# Minibinder design against an E2 ubiquitin-conjugating enzyme

The target is a eukaryotic E2 ubiquitin-conjugating enzyme.

Target sequence: MSTPARKRLMRDFKRLQQDPPAGISGAPHENNIMLWNAVIFGPDDTPWDGGTFKLTLQFTEDYPNKPPSVRFVSRMFHPNIYADGSICLDILQNQWSPIYDVAAILTSIQSLLCDPNPNSPANSEAARLFSENKREYNRKVREIVEQSWTAD

Starting binder sequence: EEKEELRKEILRIINIFAFFDPSEAKKLKEALRENGDPKSFLRALRKVLGLDDDDDDEDDDDDFFSPKTIRRFQRNFFKNILKTLEKRYKKSQ

Every structure and binding outcome described here is a computational prediction, not a measurement.

## Helix 4 of the binder

Computationally, the binder carrying I81L binds more favorably than the starting design, which serves as the first baseline. The starting design cannot be placed on the target with confidence, whereas the mutant docks with its Leu81 against the target's Phe41. Leucine and isoleucine are equally large and both hydrophobic, but leucine branches farther from the backbone and is more at home in a helix. Either its shape or its helical preference may help it settle against the aromatic ring. I81L enters the baseline.

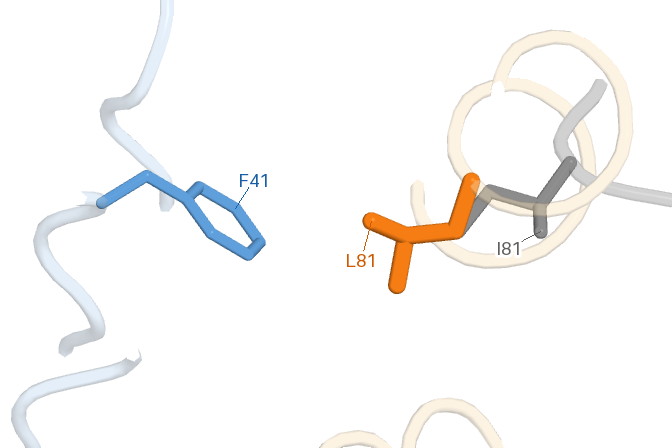
The I81L substitution beside the target's Phe41, with the old side chain in gray, the new one in orange and target residues in blue. The close-ups each come from a single predicted structure, whose polar contacts are dashed; the text follows the consensus of the predictions, so the two can differ.

## Helix 1 and the target's sheet

Following F19L, predicted binding to the target is greatly reduced. In the baseline, the binder's Phe19 lies across the target's Asn37, Lys54, Leu55 and Val73, and its backbone forms a hydrogen bond with Asn37. With leucine here, the model no longer finds a reliable binding mode. Leucine is still hydrophobic, so the likely loss is the flat ring, which can cover this stretch of sheet as a branched side chain cannot. Phe19 stays.

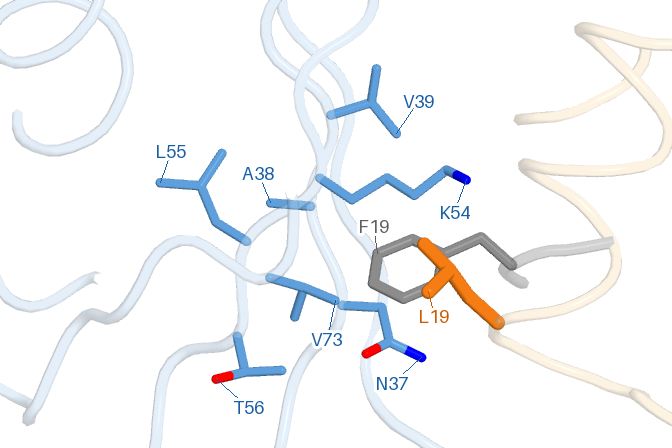
F19L shown with target residues Asn37, Ala38, Val39, Lys54, Leu55, Thr56 and Val73.

For the binder in complex with the target, F20Y is predicted to be an affinity-reducing change. The binder's Phe20 rests on neighboring target strands, touching Ser25, Gly26 and Ala27 on one and Asn37, Ala38 and Val39 on the other. The tyrosine mutant has no dependable placement on the target. The small glycine and alanine side chains probably let a ring come close to the sheet, where an added hydroxyl may lack room or a hydrogen-bonding partner. The baseline keeps Phe20.

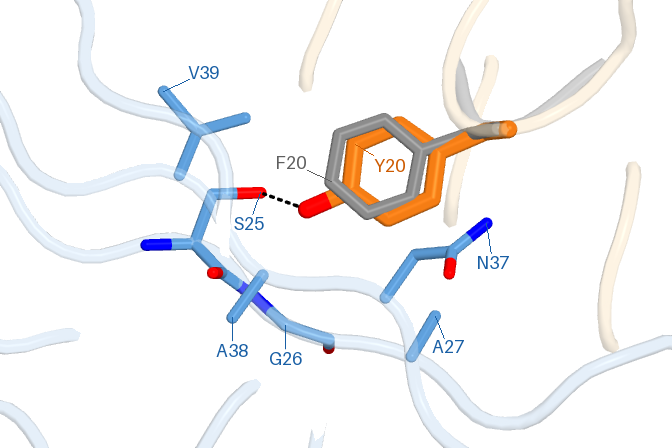
F20Y shown with target residues Ser25, Gly26, Ala27, Asn37, Ala38 and Val39.

In the model, the binder carrying I16A binds far more favorably than the baseline. Its Ala16 touches the target's Phe41 and Thr52, just as Ile16 does, but the binder as a whole repositions. Binder Phe19 gains contact with target Val39, binder Thr69 meets target Phe13, and binder Asn76 forms a hydrogen bond to the backbone of target Gln17. A salt bridge between binder Arg71 and target Glu30 is lost.

A plausible reading is that the bulky isoleucine props helix 1 away from the sheet, and that alanine, which also favors helices, lets the whole binding face seat better. I16A is carried forward.

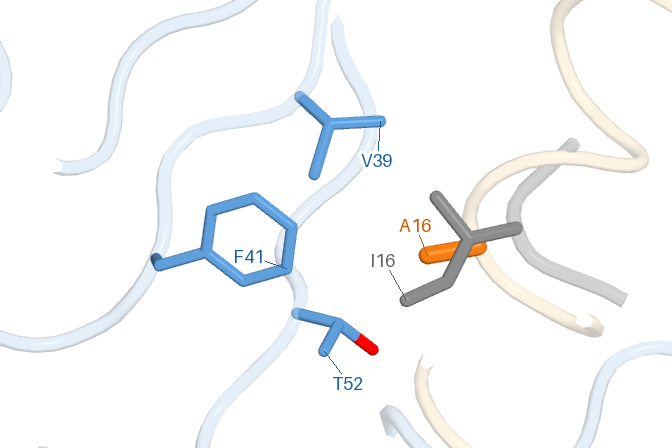
I16A shown with target residues Val39, Phe41 and Thr52.

Following I13Y, computed binding is enhanced. The binder's Ile13 has no consistent contact with the target, while Tyr13 reaches the target's Phe41, probably because its longer side chain can bring one aromatic ring up to another. On helix 4, binder Asn76 adds a hydrogen bond to target Gln17, and binder Asn80 both touches target Phe41 and bonds to the backbone of target Gly23. These gains apparently outweigh the contacts lost by binder Phe19, Phe65 and Phe73 with target Val39, Pro28 and Phe13, respectively. Tyr13 joins the baseline.

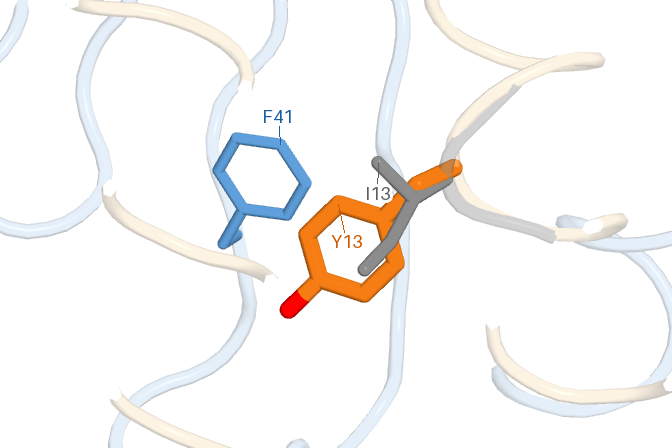
I13Y shown with the target's Phe41.

## The loop and the flanking helices

For the complex, the combined F64L/F65Y/N76L/N80L mutant is predicted to have lower affinity than the baseline. In the binder's loop, Phe64 covers the target's Met10, Phe13, Pro28 and Ile33, of which Leu64 retains only Phe13 and Ile33. Binder Tyr65 keeps the contact with target Glu30, extends to Asn31 and Asn32, and forms hydrogen bonds to the backbone of Asn32 and Ile33.

On helix 4, binder Leu76 and Leu80 touch target Gln17 and Phe41, but cannot make the asparagines' hydrogen bonds to Gln17 and Gly23. A salt bridge from binder Lys87 to target Asp44 also disappears. Thinner coverage of the hydrophobic patch and the lost polar contacts could both contribute, and no single substitution can be blamed. None is kept.

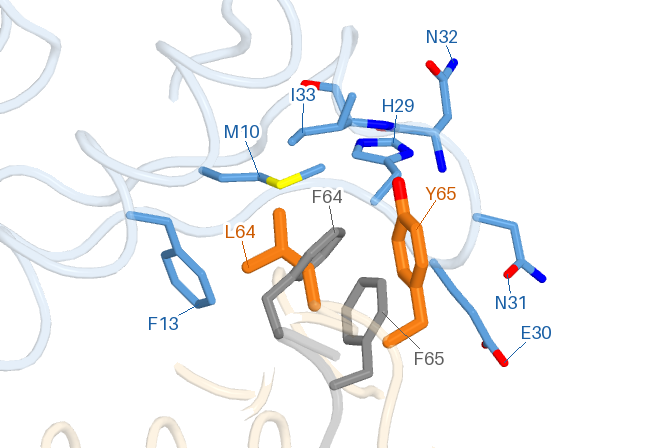
F65Y and F64L shown with target residues Met10, Phe13, His29, Glu30, Asn31, Asn32 and Ile33.

Computationally, the binder carrying F20D binds much less favorably than the baseline. The contacts of binder Phe20 with the target's strands vanish, and in the rearranged complex Asp20 sits near the like charge of target Glu30. Binder Arg12, Tyr13 and Ala16 lose their partners, target Trp149, Phe41 and Thr52. New contacts, such as binder Glu9 with target Trp149, evidently do not compensate. Burying a carboxylate is costly, and together with the tyrosine result this suggests that the site wants a wholly nonpolar ring. Phe20 is retained.

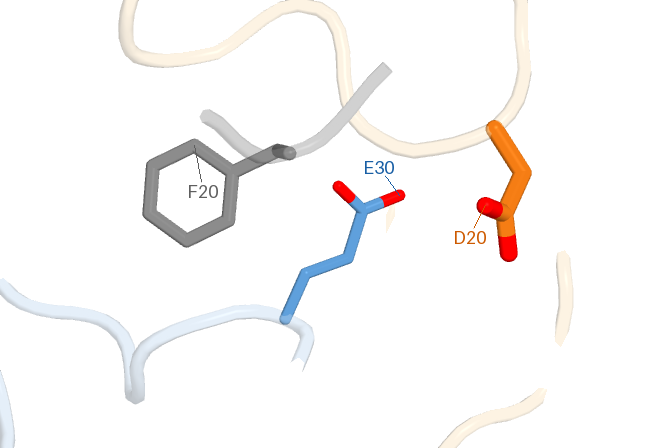
F20D shown with the target's Glu30, with the old binder laid onto the new pose.

Following N76A, predicted binding is essentially unaltered. The binder's Asn76 forms hydrogen bonds with target Gln17, including its backbone, and touches target Pro20. Ala76 merely brushes Gln17. Other contacts trade places: binder Ala16, Phe19 and Phe64 pick up target Phe41, Val39 and Leu9, while binder Phe73 and Asn80 lose target Gln17 and Phe41. The asparagine's hydrogen bonds seem to add little net benefit, perhaps because water can satisfy the same groups. The baseline keeps Asn76.

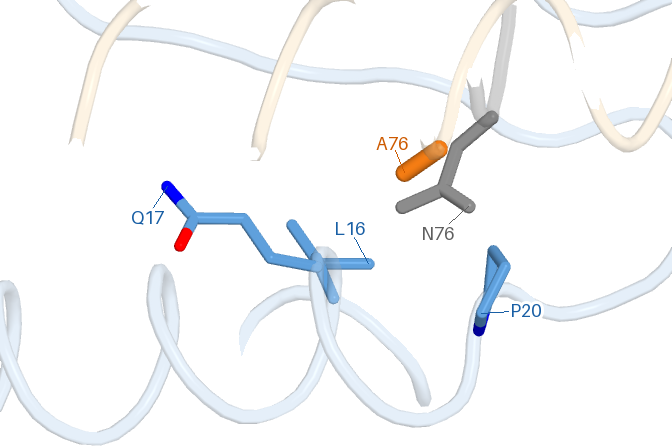
N76A shown with target residues Leu16, Gln17 and Pro20.

For the binder in complex with the target, F64P/T69S/F77W/N80R is predicted to be an affinity-enhancing set of changes. Most of the substituted positions actually lose contacts. Binder Pro64 touches only target Met10 and Lys14, and binder Ser69 gives up the threonine's contact with target Phe13. Binder Arg80 just grazes target Pro20, in place of the asparagine's contacts with Gly23 and Phe41. Binder Trp77 brings a larger ring to the same target residues as Phe77, Ser25 and Phe41.

The binder also shifts on the target. Its Phe65 leaves target Glu30 and occupies the patch formed by Leu9, Met10, Phe13, Pro28, Ile33 and Trp36, much of it previously covered by binder Phe64. Binder Asn15 gains a hydrogen bond to the backbone of target Trp149, and binder Phe19 reaches target Val73, while binder Asn76 loses its bond to the backbone of target Gln17.

Proline may shape the loop so that its neighbor fits the patch, but the substitutions are not tested separately and the credit belongs to the set. All four are carried forward.

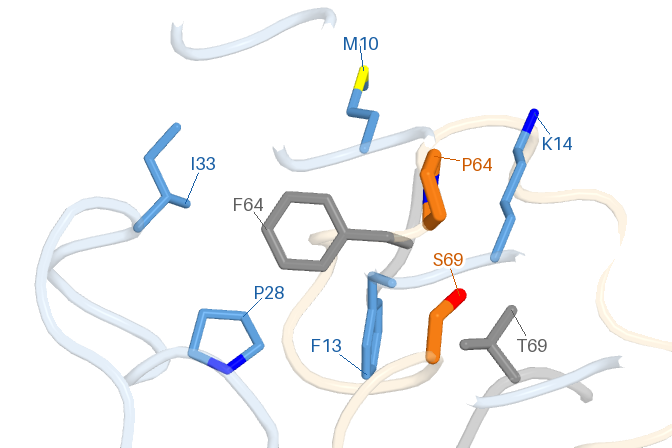
F64P and T69S shown with target residues Met10, Phe13, Lys14, Pro28 and Ile33.

## The helical faces

In the prediction, the binder carrying F19H binds comparably to the baseline. Like Phe19, the binder's His19 touches target Asn37 and Lys54 and keeps the backbone hydrogen bond to Asn37. It gives up target Ala38 and Val73, but gains Val39 and a hydrogen bond to the backbone of Leu55. Nearby, the backbone of binder Asn15 bonds to target Lys54.

Histidine is tolerated where leucine, on an earlier baseline, is not, which suggests that a flat ring matters more here than hydrophobicity alone. With no clear gain, Phe19 remains.

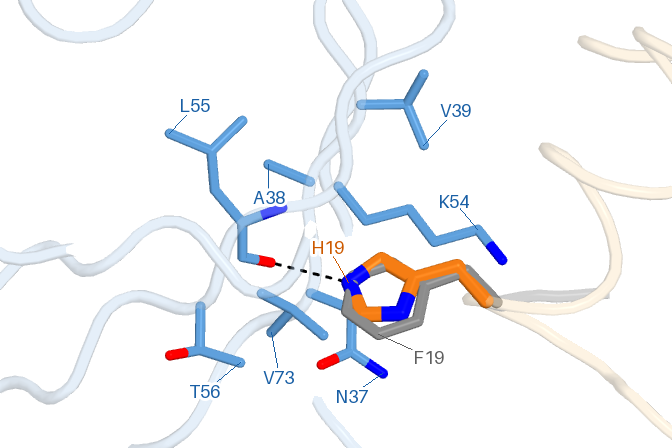
F19H shown with target residues Asn37, Ala38, Val39, Lys54, Leu55, Thr56 and Val73.

Following P67T/I70F/F73R/L81H, modelled binding is sharply reduced. In the baseline these positions line the contact face of helix 4. Binder Pro67 meets target Glu30, and binder Ile70 meets target Phe13, Pro28 and Glu30. Binder Phe73 lies among target Phe13, Leu16, Gln17 and Ala27, and binder Leu81 sits against target Phe41.

In the mutant the binder moves, and none of the new side chains holds a lasting contact. Binder Phe65 also loses target Leu9 and Phe13, and the salt bridge from binder Arg71 to target Glu30 breaks. Putting charged, polar and bulkier groups into a fitted, largely nonpolar face probably dislodges the helix, though their separate effects are unknown. The baseline is unchanged.

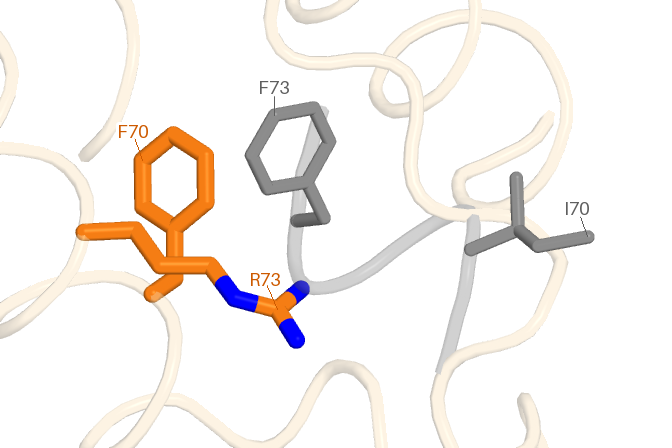
F73R and I70F, with the old binder laid onto the new pose and no target residue near enough to be drawn.

For the complex, N15H/A16D/F20Y/F65L is predicted to lower affinity greatly, and the mutant has no well-defined binding mode. In the baseline, binder Asn15 bonds to the backbone of target Trp149 and touches Thr150 and Ala151, and binder Ala16 fits against target Val39 and Thr52. Binder Phe20 and Phe65 fill their sites on the target's sheet and hydrophobic patch.

F20Y is already unfavorable alone on an earlier baseline. Aspartate at position 16 would add charge where a small nonpolar group is favored, and leucine at 65 offers less surface than phenylalanine. Any of these may contribute, as may the histidine. The set is discarded.

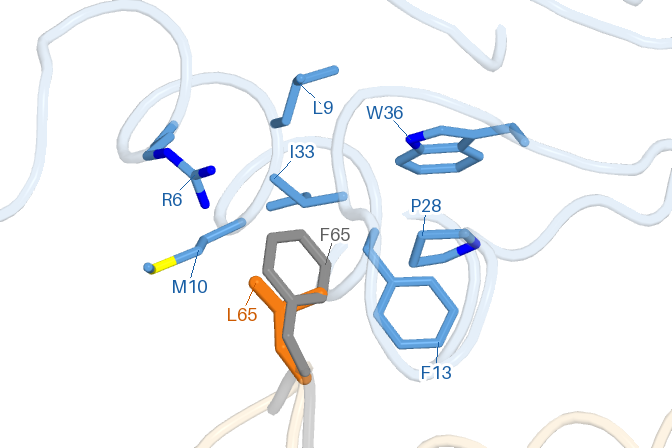
F65L shown with target residues Arg6, Leu9, Met10, Phe13, Pro28, Ile33 and Trp36.

## The loop before helix 4

Computationally, the binder carrying F65T binds less favorably than the baseline. Its Thr65 still touches target Met10, Phe13 and Ile33, but loses the phenylalanine's contacts with Leu9, Pro28 and Trp36. Binder Ile70 also parts from target Glu30. Threonine is short and partly polar, so it probably leaves much of the hydrophobic patch unfilled. Phe65 stays.

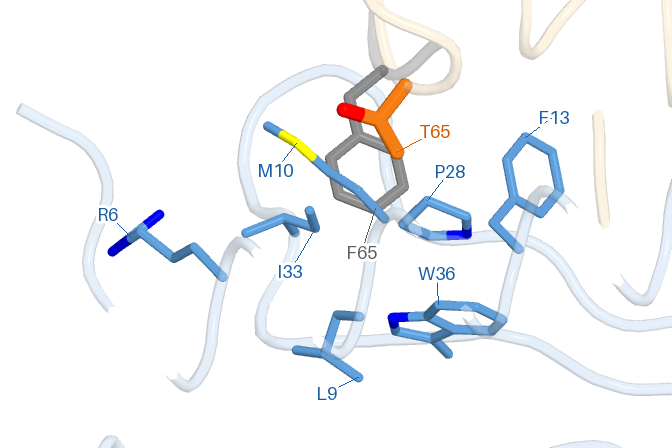
F65T shown with target residues Arg6, Leu9, Met10, Phe13, Pro28, Ile33 and Trp36.

Following F65R, binding is predicted to be reduced. The binder's Arg65 keeps only target Met10 and Ile33, losing Leu9, Phe13, Pro28 and Trp36. Arginine has the length that threonine lacks, but its charged tip is poorly suited to nonpolar surroundings. Taken together, the two mutants suggest that this site needs both bulk and hydrophobicity. The baseline again keeps Phe65.

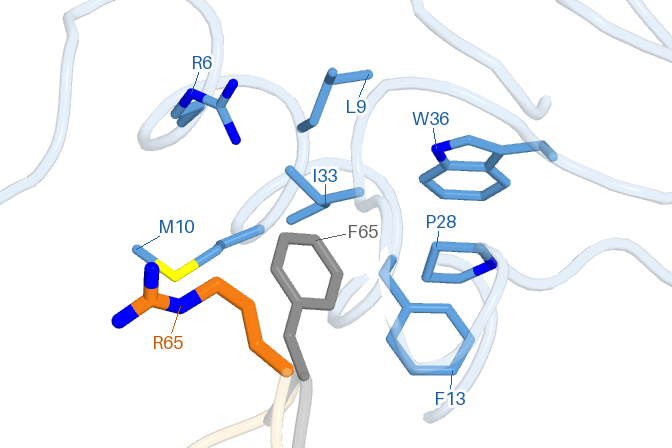
F65R shown with target residues Arg6, Leu9, Met10, Phe13, Pro28, Ile33 and Trp36.

For the binder in complex with the target, D61K is predicted to be an affinity-neutral change. Neither Asp61 nor Lys61 in the binder's acidic loop makes a persistent contact with the target, which probably explains why reversing the charge matters so little. Binder Ile70 loses its contact with target Glu30, at no evident cost. The substitution is not adopted.

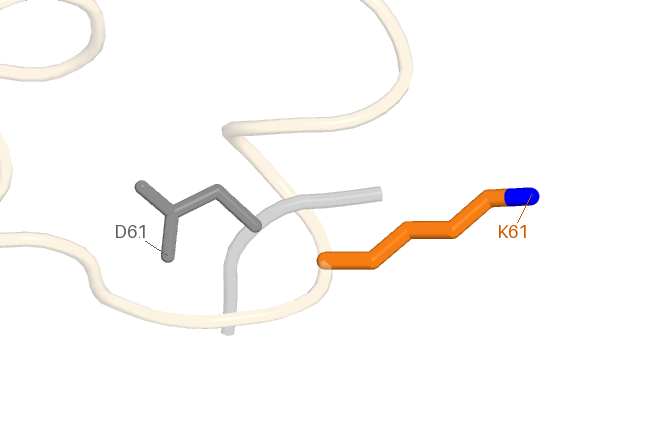
D61K, with no target residue near enough to be drawn.

## The resulting design

The best design carries I13Y/I16A/F64P/T69S/F77W/N80R/I81L. It is predicted to bind far better than the starting design, with a confidently modelled interface.

Final binder sequence: EEKEELRKEILRYINAFAFFDPSEAKKLKEALRENGDPKSFLRALRKVLGLDDDDDDEDDDDDPFSPKSIRRFQRNWFKRLLKTLEKRYKKSQ

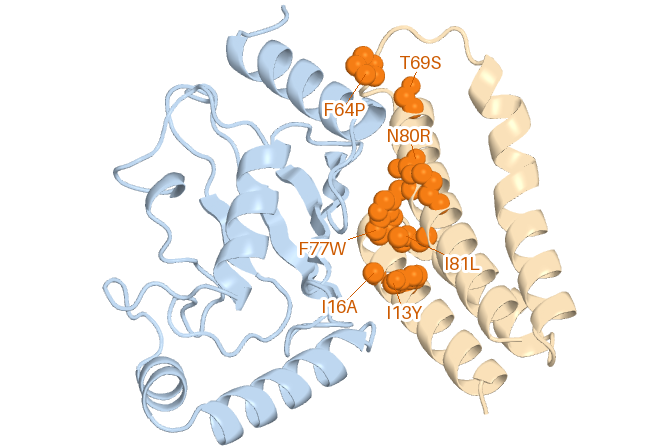
The whole final complex, with the target in pale blue, the binder in pale orange and the side chains that differ from the start as orange spheres.

## What this target wants from a binder

On the target's sheet, the predictions favor two adjacent rings from binder helix 1. Position 20 prefers phenylalanine, lying over target Ser25 to Ala27 and Asn37 to Val39. Position 19 accepts phenylalanine or histidine beside target Asn37 and Lys54. Binder position 16, facing target Val39 and Thr52, does best with a small alanine. Around target Phe41, the favored design gathers aromatic and aliphatic side chains: Tyr13, Trp77 and Leu81.

On the hydrophobic patch around target Met10, Phe13 and Ile33, the predictions favor a large nonpolar ring, supplied by binder Phe65 next to Pro64. Binder Ile70 and Phe73 extend that coverage along helix 4, although they are only varied as part of a group.

At the edges, binder Arg12 and Asn15 meet target Trp149, and binder Asp63 and Arg71 form salt bridges with target Arg6 and Glu30. Their individual worth is untested. Binder positions 61 and 76 appear tolerant of the changes tried.

The predictions disfavor leucine at binder position 19, a hydroxyl or negative charge at 20, branched bulk at 16, and short polar or charged side chains at 65. They also argue against replacing the nonpolar face of helix 4 wholesale. Overall, they favor well-fitted rings and close nonpolar contact over additional hydrogen bonds.